User: The target is a putative amidophosphoribosyltransferase from Lewinellaceae: MEVKIACPKCDWEPDGHKHWICDNCSTVFDTFETTGICPSCKKQFKDTECISCTKLSPHLDWYRNLDDWLMEQLAKIRERILADTE
The starting design is a nanobody: EVQLVESGGRLVRTGGSLRLSCAASGFTFSTYIMGWFRQAPGKEREVVAAQNGKTGKTTHASFVKGRFTISRDNAKNTVYLQMNSLKPEDTAVYYCAAHDPSSLQSLLGFAYWGQGTQVTVSS

Here is the predicted structure of the unmutated complex.
């Protein structure tokens, strides 16, 4: 299972290009490459504007299947730990 | 109303230097992010440099590698682009643009644009 990234309101999927600009330092970046963090000044953005529908949504809402993905990763970690100790 | 007027574009030889100017009016210049963009024929418009008016911090595209410097003069409401060591691939129409830092956090927030000034670099 993998995390899907899409706009919560219009389902636009990020294309890997730098569409966002930091309002603190003017760095242009791909906010989904950095999980909402400006790579220069390290400001964490809570919301992300969609360039398709222009609506602002919480950055975390863009990550689909996140709960399922987390449970899968924890299961993999648990399995590795048990294999090492047995 | 907002006006941005670029000037300074001309023909220069490879290795030459050029300074572009952009006179701004109709908004609070000192707080806006000002940017320079360029568009070569048949190519998408791309960001060259930007400067945040509130913090003074600047950014430059990697393809300019220290050859270009954005600056501003708040007393004259003017943003500049100093272009050194010019190459033929720098040939493009250069645009000045303004981004209200309180509105959008994407390049779509560059809502105000000049008409462009042509820069041509000959070999």
């Amino acid at each position: 299972m993998e995390v899907k990234i899409a706009c919560p309101k219009c389902d636009w999927e990020p294309d890997g290009h730098k569409h966002w600009i930091c309002d603190n330092c003017s760095t242009v970046f791909d906010t989904f490459e950095t999980t909402g963090i400006c790579p220069s000044c390290k400001k964490q953005f809570k919301d992300t504007e969609c360039i398709s529908c222009t609506k602002l949504s919480p950055h975390l809402d863009w990550y689909r299947n996140l709960d399922d993905w987390l449970m899968e990763q924890l299961a993999k970690i648990r399995e590795r730990i048990l294999a090492d100790t047995e | 109303e907002v006006q941005l007027v670029e000037s300074g574009g001309r023909l220069v030889r490879t290795g030459g230097s050029l300074r572009l100017s952009c006179a701004a009016s109709g908004f609070t210049f000192s707080t806006y992010i000002m940017g320079w963009f360029r568009q070569a024929p048949g190519k998408e418009r791309e960001v060259v440099a930007a400067q945040n008016g509130k913090t003074g911090k600047t950014t430059h595209a990697s393809f300019v590698k220290g050859r270009f410097t954005i600056s501003r003069d708040n007393a004259k409401n003017t943003v500049y682009l100093q272009m050194n060591s010019l190459k033929p691939e720098d040939t493009a129409v250069y645009y000045c643009a303004a981004h209200d830092p309180s509105s959008l956090q994407s390049l779509l927030g560059f809502a105000y644009w000049g008409q462009g000034t042509q820069v041509t670099v000959s070999s």
How does it sit on the target?

Model: Its CDR3 pairs backbone to backbone with the target, Gln105 with Ile21 and Leu107 with His19. Nearby, binder Ser106 hydrogen-bonds to target Glu49, while binder Ile33 and Phe110 rest against Ile21. In CDR2, Asn52 and Thr55 bond to the target's loop backbone at Asp23 and Asn24. Numbering is sequential along each chain, without an antibody scheme. All structures and binding changes here are computed predictions, not observations.

User: Tell me plainly whether Ile33→Ala with Gln105→Ser helps or harms the nanobody's binding.

Model: It harms predicted binding. Ile33 originally touches target Ile21, while Gln105 also reaches target Phe45 and the Asp47 backbone. Shorter side chains probably fall short of these partners, but the candidate has no reliable pose, and neither substitution can be singled out.

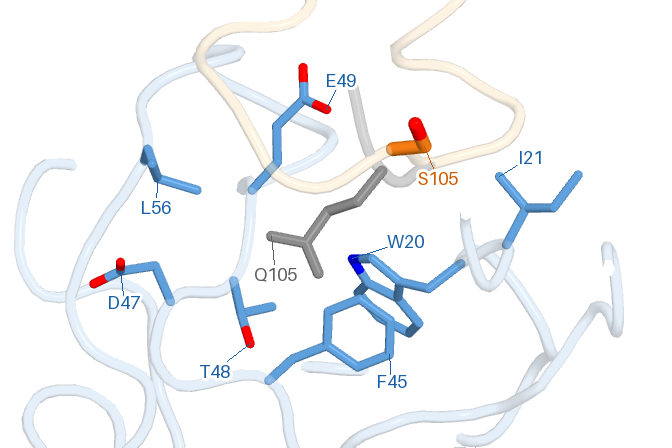
Gln105→Ser, old side chain gray and new orange, with target residues including Ile21, Phe45 and Asp47 in blue. The close-ups each come from a single predicted structure, whose polar contacts are dashed; the text goes by what most predictions agree on, which may be fewer bonds.

User: What's the verdict on Thr59→His?

Model: Favourable: modelled binding improves, making this the current lead. Threonine lies against target Ser26 and Thr27. Histidine keeps both and adds Val28, so its larger ring plausibly helps by covering more of that strand.

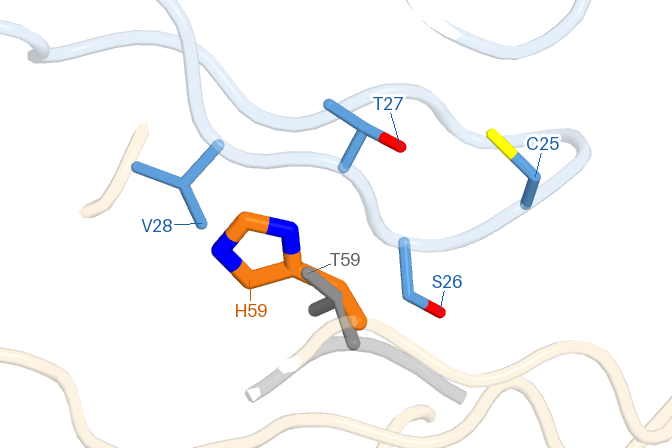
Thr59→His beside target Ser26, Thr27 and Val28.

User: Is the candidate with Gln51→Tyr and Ser106→Gly going to bind worse?

Model: Yes, far worse in the prediction, with no dependable placement. Gln51 only grazes target Ser26, whereas Ser106 bonds to target Glu49 through both backbone and side chain. Glycine removes the hydroxyl and may loosen the loop, though crowding by tyrosine could also contribute.

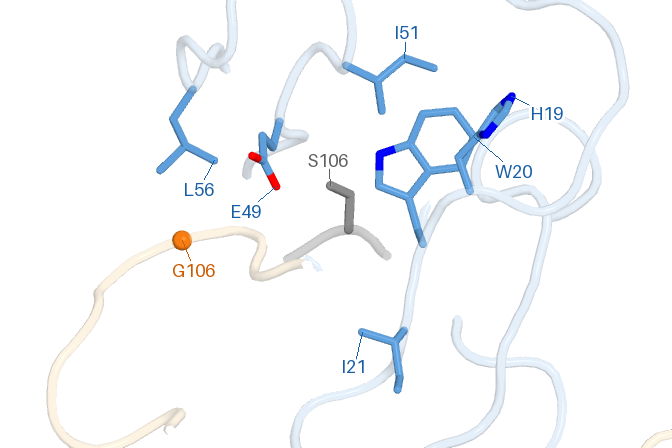
Ser106→Gly, laid onto the earlier design's pose, near target Ile21 and Glu49.

User: What would you expect from Ile33→Pro?

Model: Expect much weaker binding. Proline probably cannot reproduce isoleucine's hydrophobic fit against target Ile21, and it may distort CDR1. The new contacts are too uncertain to describe.

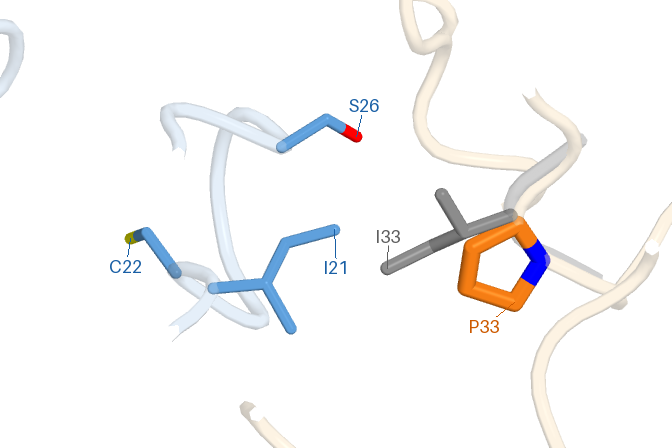
Ile33→Pro, overlaid on the earlier pose, with target Ile21, Cys22 and Ser26.

User: Is it true that Asn52→Tyr with Thr55→Tyr would leave binding unaffected?

Model: No, predicted binding drops sharply. In the current lead, these small polar residues bond to the target backbone, Asn52 at Asp23 and Thr55 at Asn24. Aromatic rings may be too bulky for such a close approach, although no trustworthy structure emerges to confirm it.

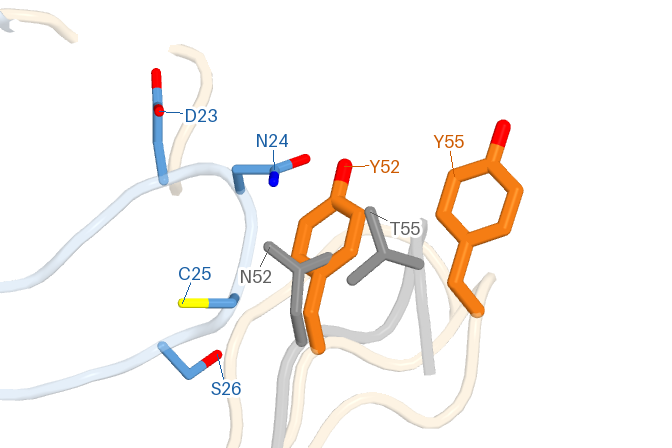
Asn52→Tyr and Thr55→Tyr, placed on the earlier pose, beside target Asp23, Asn24 and Ser26.

User: Will Lys57→Tyr with Phe110→Leu let the binder engage more strongly?

Model: No, far less strongly, according to a prediction that leaves the pose unresolved. Lys57 normally leans on target Cys25, and Phe110 on target Ile21. A rigid ring might fit poorly at the first site, or leucine might cover too little of the second.

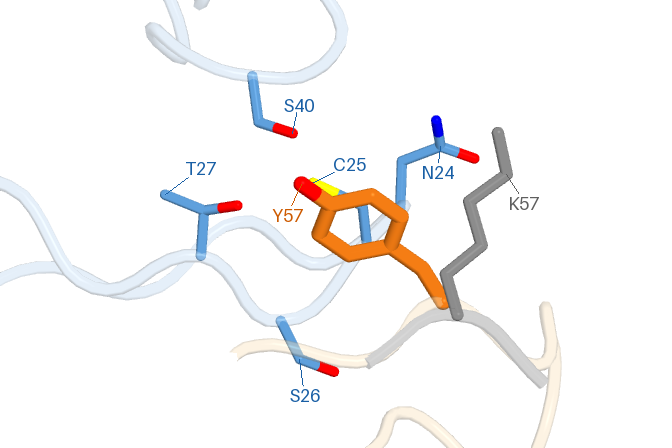
Lys57→Tyr, superimposed on the earlier pose, near target Asn24, Cys25 and Ser26.

User: Does Ser106→Leu help or harm?

Model: It harms computed binding greatly, and no convincing complex forms in the model. Serine's hydroxyl suits the carboxylate of target Glu49. Leucine's side chain cannot make that hydrogen bond, nor can the earlier glycine, which suggests a need for a small polar residue.

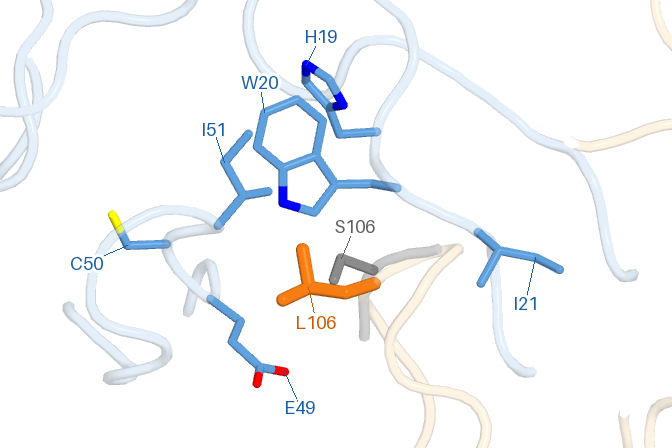
Ser106→Leu near target Glu49, Cys50 and Ile51.

User: What's the verdict on Ile33→Lys?

Model: Very unfavourable, with much weaker binding predicted. Its placement is uncertain, but lysine would bring a charge to where isoleucine meets the nonpolar target Ile21. Alongside alanine and proline, it points to a preference for a substantial hydrophobic side chain.

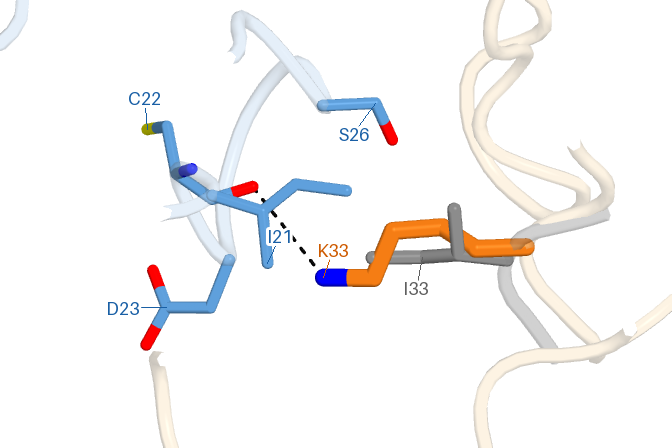
Ile33→Lys with target Ile21, Cys22 and Asp23.

User: Is the candidate with His59→Thr and Leu104→Gly going to bind worse?

Model: Yes, it is predicted to bind worse. Threonine keeps target Ser26 and Thr27 but gives up Val28, while glycine loses most of leucine's contact with target Glu49. The earlier comparison at position 59 alone suggests that the reversal could explain the decline; glycine's share is unclear.

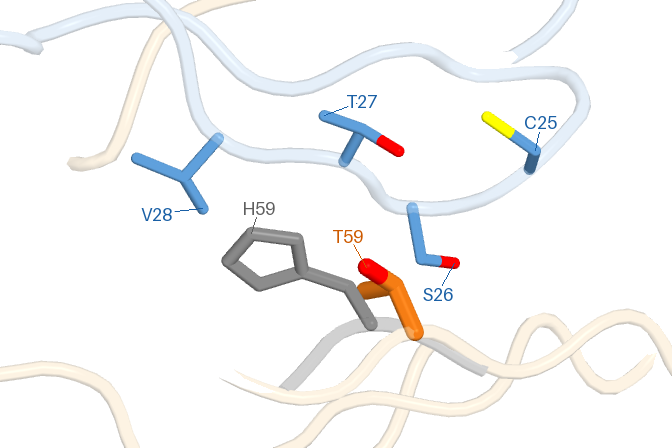
His59→Thr beside target Ser26, Thr27 and Val28.

User: What would you expect if Leu108→Gly were applied?

Model: Much weaker binding is expected. Leu108 sits against target Ile51, and the glycine candidate cannot be positioned with confidence. Lost packing may matter, but so may extra flexibility right beside binder Leu107, which pairs with the target backbone.

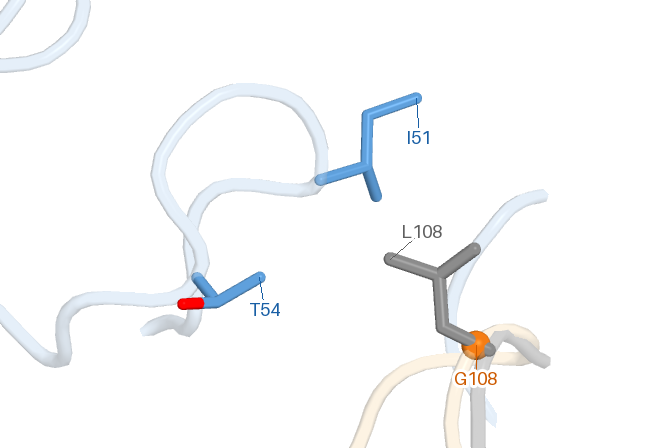
Leu108→Gly near target Ile51 and Thr54.

User: Would Thr58→Ala with Leu108→Arg leave binding unaffected?

Model: No, predicted binding rises, and both join His59 in the current lead. Arginine keeps leucine's packing against target Ile51 and adds a hydrogen bond to its backbone, as a long chain with a polar tip can. Position 58 only brushes target Cys25 either way. The new bond is a plausible explanation, but the two substitutions' effects are not separated.

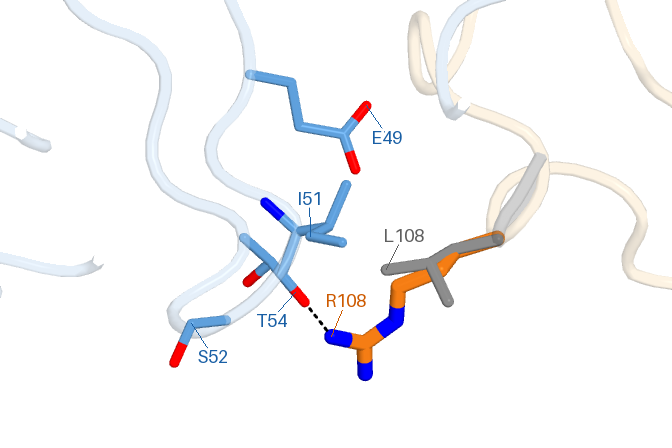
Leu108→Arg with target Glu49, Ile51 and Ser52.

User: Will Leu104→Asn let the binder engage more strongly?

Model: No, about as strongly in the model, so the current lead keeps leucine. Both side chains rest against target Glu49, suggesting that this contact does not depend on a hydrophobic residue.

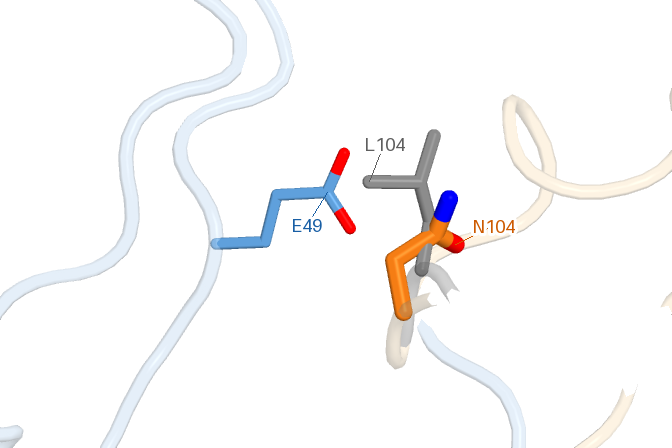
Leu104→Asn beside target Glu49.

User: Tell me plainly whether Asn52→Tyr with Pro101→Glu helps or harms.

Model: It harms predicted binding severely, leaving no credible pose. Tyrosine replaces the amide that bonds to the backbone of target Asp23. Pro101 scarcely meets that aspartate, and glutamate there could repel it. Either may be responsible, though both candidates carrying Tyr52 fare badly.

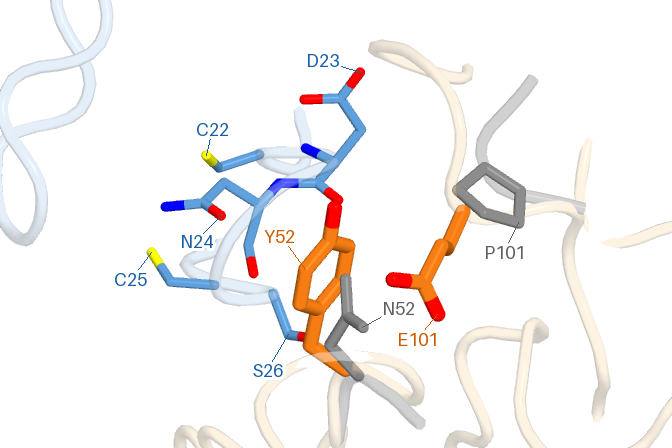
Asn52→Tyr and Pro101→Glu, laid onto the earlier pose, near target Asp23, Asn24 and Ser26.

User: What's the verdict on Pro101→His with Arg108→Asn?

Model: Neutral. Computed binding is about unchanged, and neither is carried forward. Histidine settles against target Asp23, which proline only skims, while asparagine loses arginine's hydrogen bond and most of its packing at target Ile51. A gain may offset a loss, or both effects may be small.

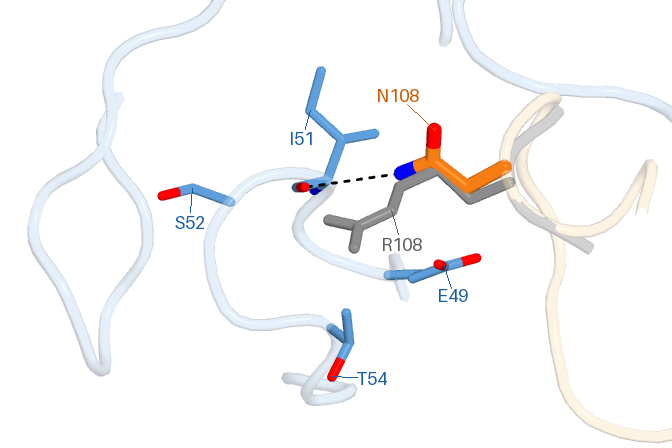
Arg108→Asn with target Glu49, Ile51 and Ser52.

User: Is the Gln105→Val candidate going to bind worse?

Model: Yes, it is predicted to bind far worse, so the current lead keeps glutamine. There, Gln105 bonds through its backbone to target Ile21 and Glu49, while its side chain bonds to the target backbone at Asp47 and Glu49 and lies against Leu56. Short, nonpolar valine cannot supply those side-chain bonds, which probably explains the drop, though its own position is uncertain.

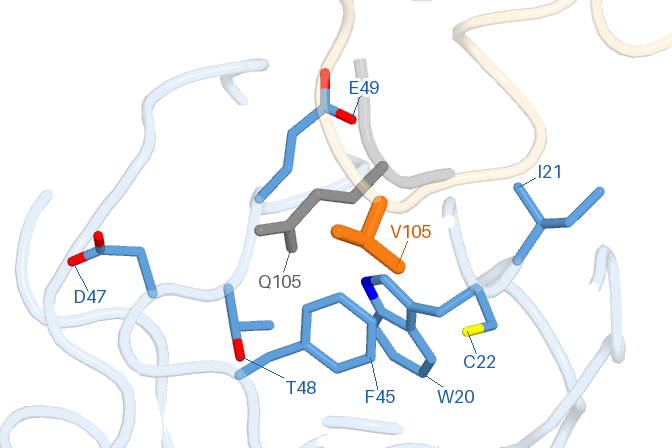
Gln105→Val near target Ile21, Asp47 and Glu49.

User: What would you expect from Lys57→Leu with Leu104→Gly?

Model: Expect stronger binding; this candidate becomes the current lead. Leu57 retains lysine's contact with target Cys25 and its backbone bond to Ser26, and adds packing against Asn24. Gly104 largely withdraws from target Glu49. Elsewhere, binder Pro101 now rests on target Asp23, and binder Ser106 loses its backbone bond to Glu49. Better coverage of the target loop may outweigh those losses, but neither substitution can take the credit alone.

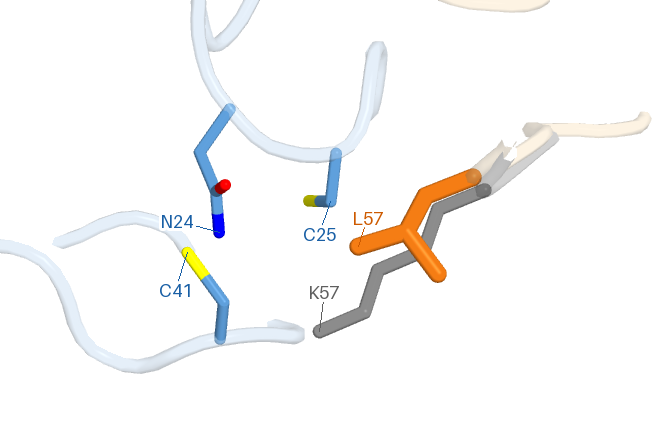
Lys57→Leu beside target Asn24, Cys25 and Cys41.

User: Which candidate ranks best overall?

Model: That last one, carrying Lys57→Leu, Thr58→Ala, Thr59→His, Leu104→Gly and Leu108→Arg. It is predicted to bind far better than the starting design, with moderate confidence in its modelled interface.
Its sequence is: EVQLVESGGRLVRTGGSLRLSCAASGFTFSTYIMGWFRQAPGKEREVVAAQNGKTGLAHHASFVKGRFTISRDNAKNTVYLQMNSLKPEDTAVYYCAAHDPSSGQSLRGFAYWGQGTQVTVSS

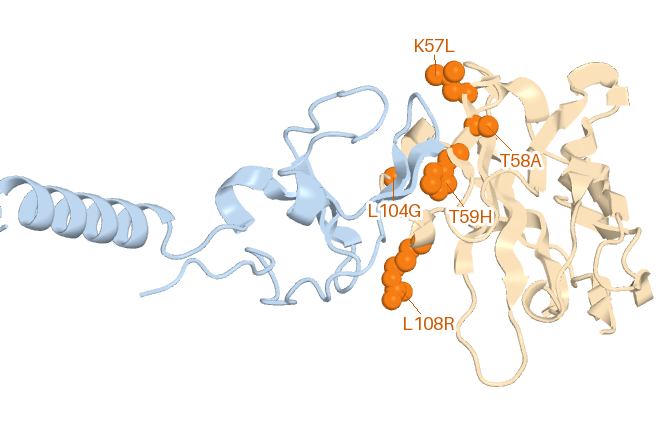
The whole final complex, target pale blue and binder pale orange, with the side chains that differ from the start as orange spheres.

User: What does this target want from a binder?

Model: The predictions favour a CDR3 that pairs with the target backbone through Gln105 and Leu107. Position 105 seems to need a long polar side chain that reaches the backbone of target Asp47 and Glu49, and position 106 a small hydrogen-bond donor for Glu49. Binder Ile33, Leu107 and Phe110 provide hydrophobic cover for target Ile21, while the compact, polar Asn52 and Thr55 hold the target loop at Asp23 and Asn24.

Around that core, the predictions favour histidine at 59, reaching target Val28. The best candidate also has leucine at 57 against target Asn24 and Cys25, and arginine at 108 against target Ile51, though each arrives with a second substitution. Position 104 looks tolerant.

The clearest things to avoid are proline or lysine at 33, valine at 105, leucine at 106 and glycine at 108, each of which sharply weakens predicted binding on its own. Tyrosine at 51, 52, 55 or 57 and glycine at 106 also look risky, but that evidence comes only from paired substitutions.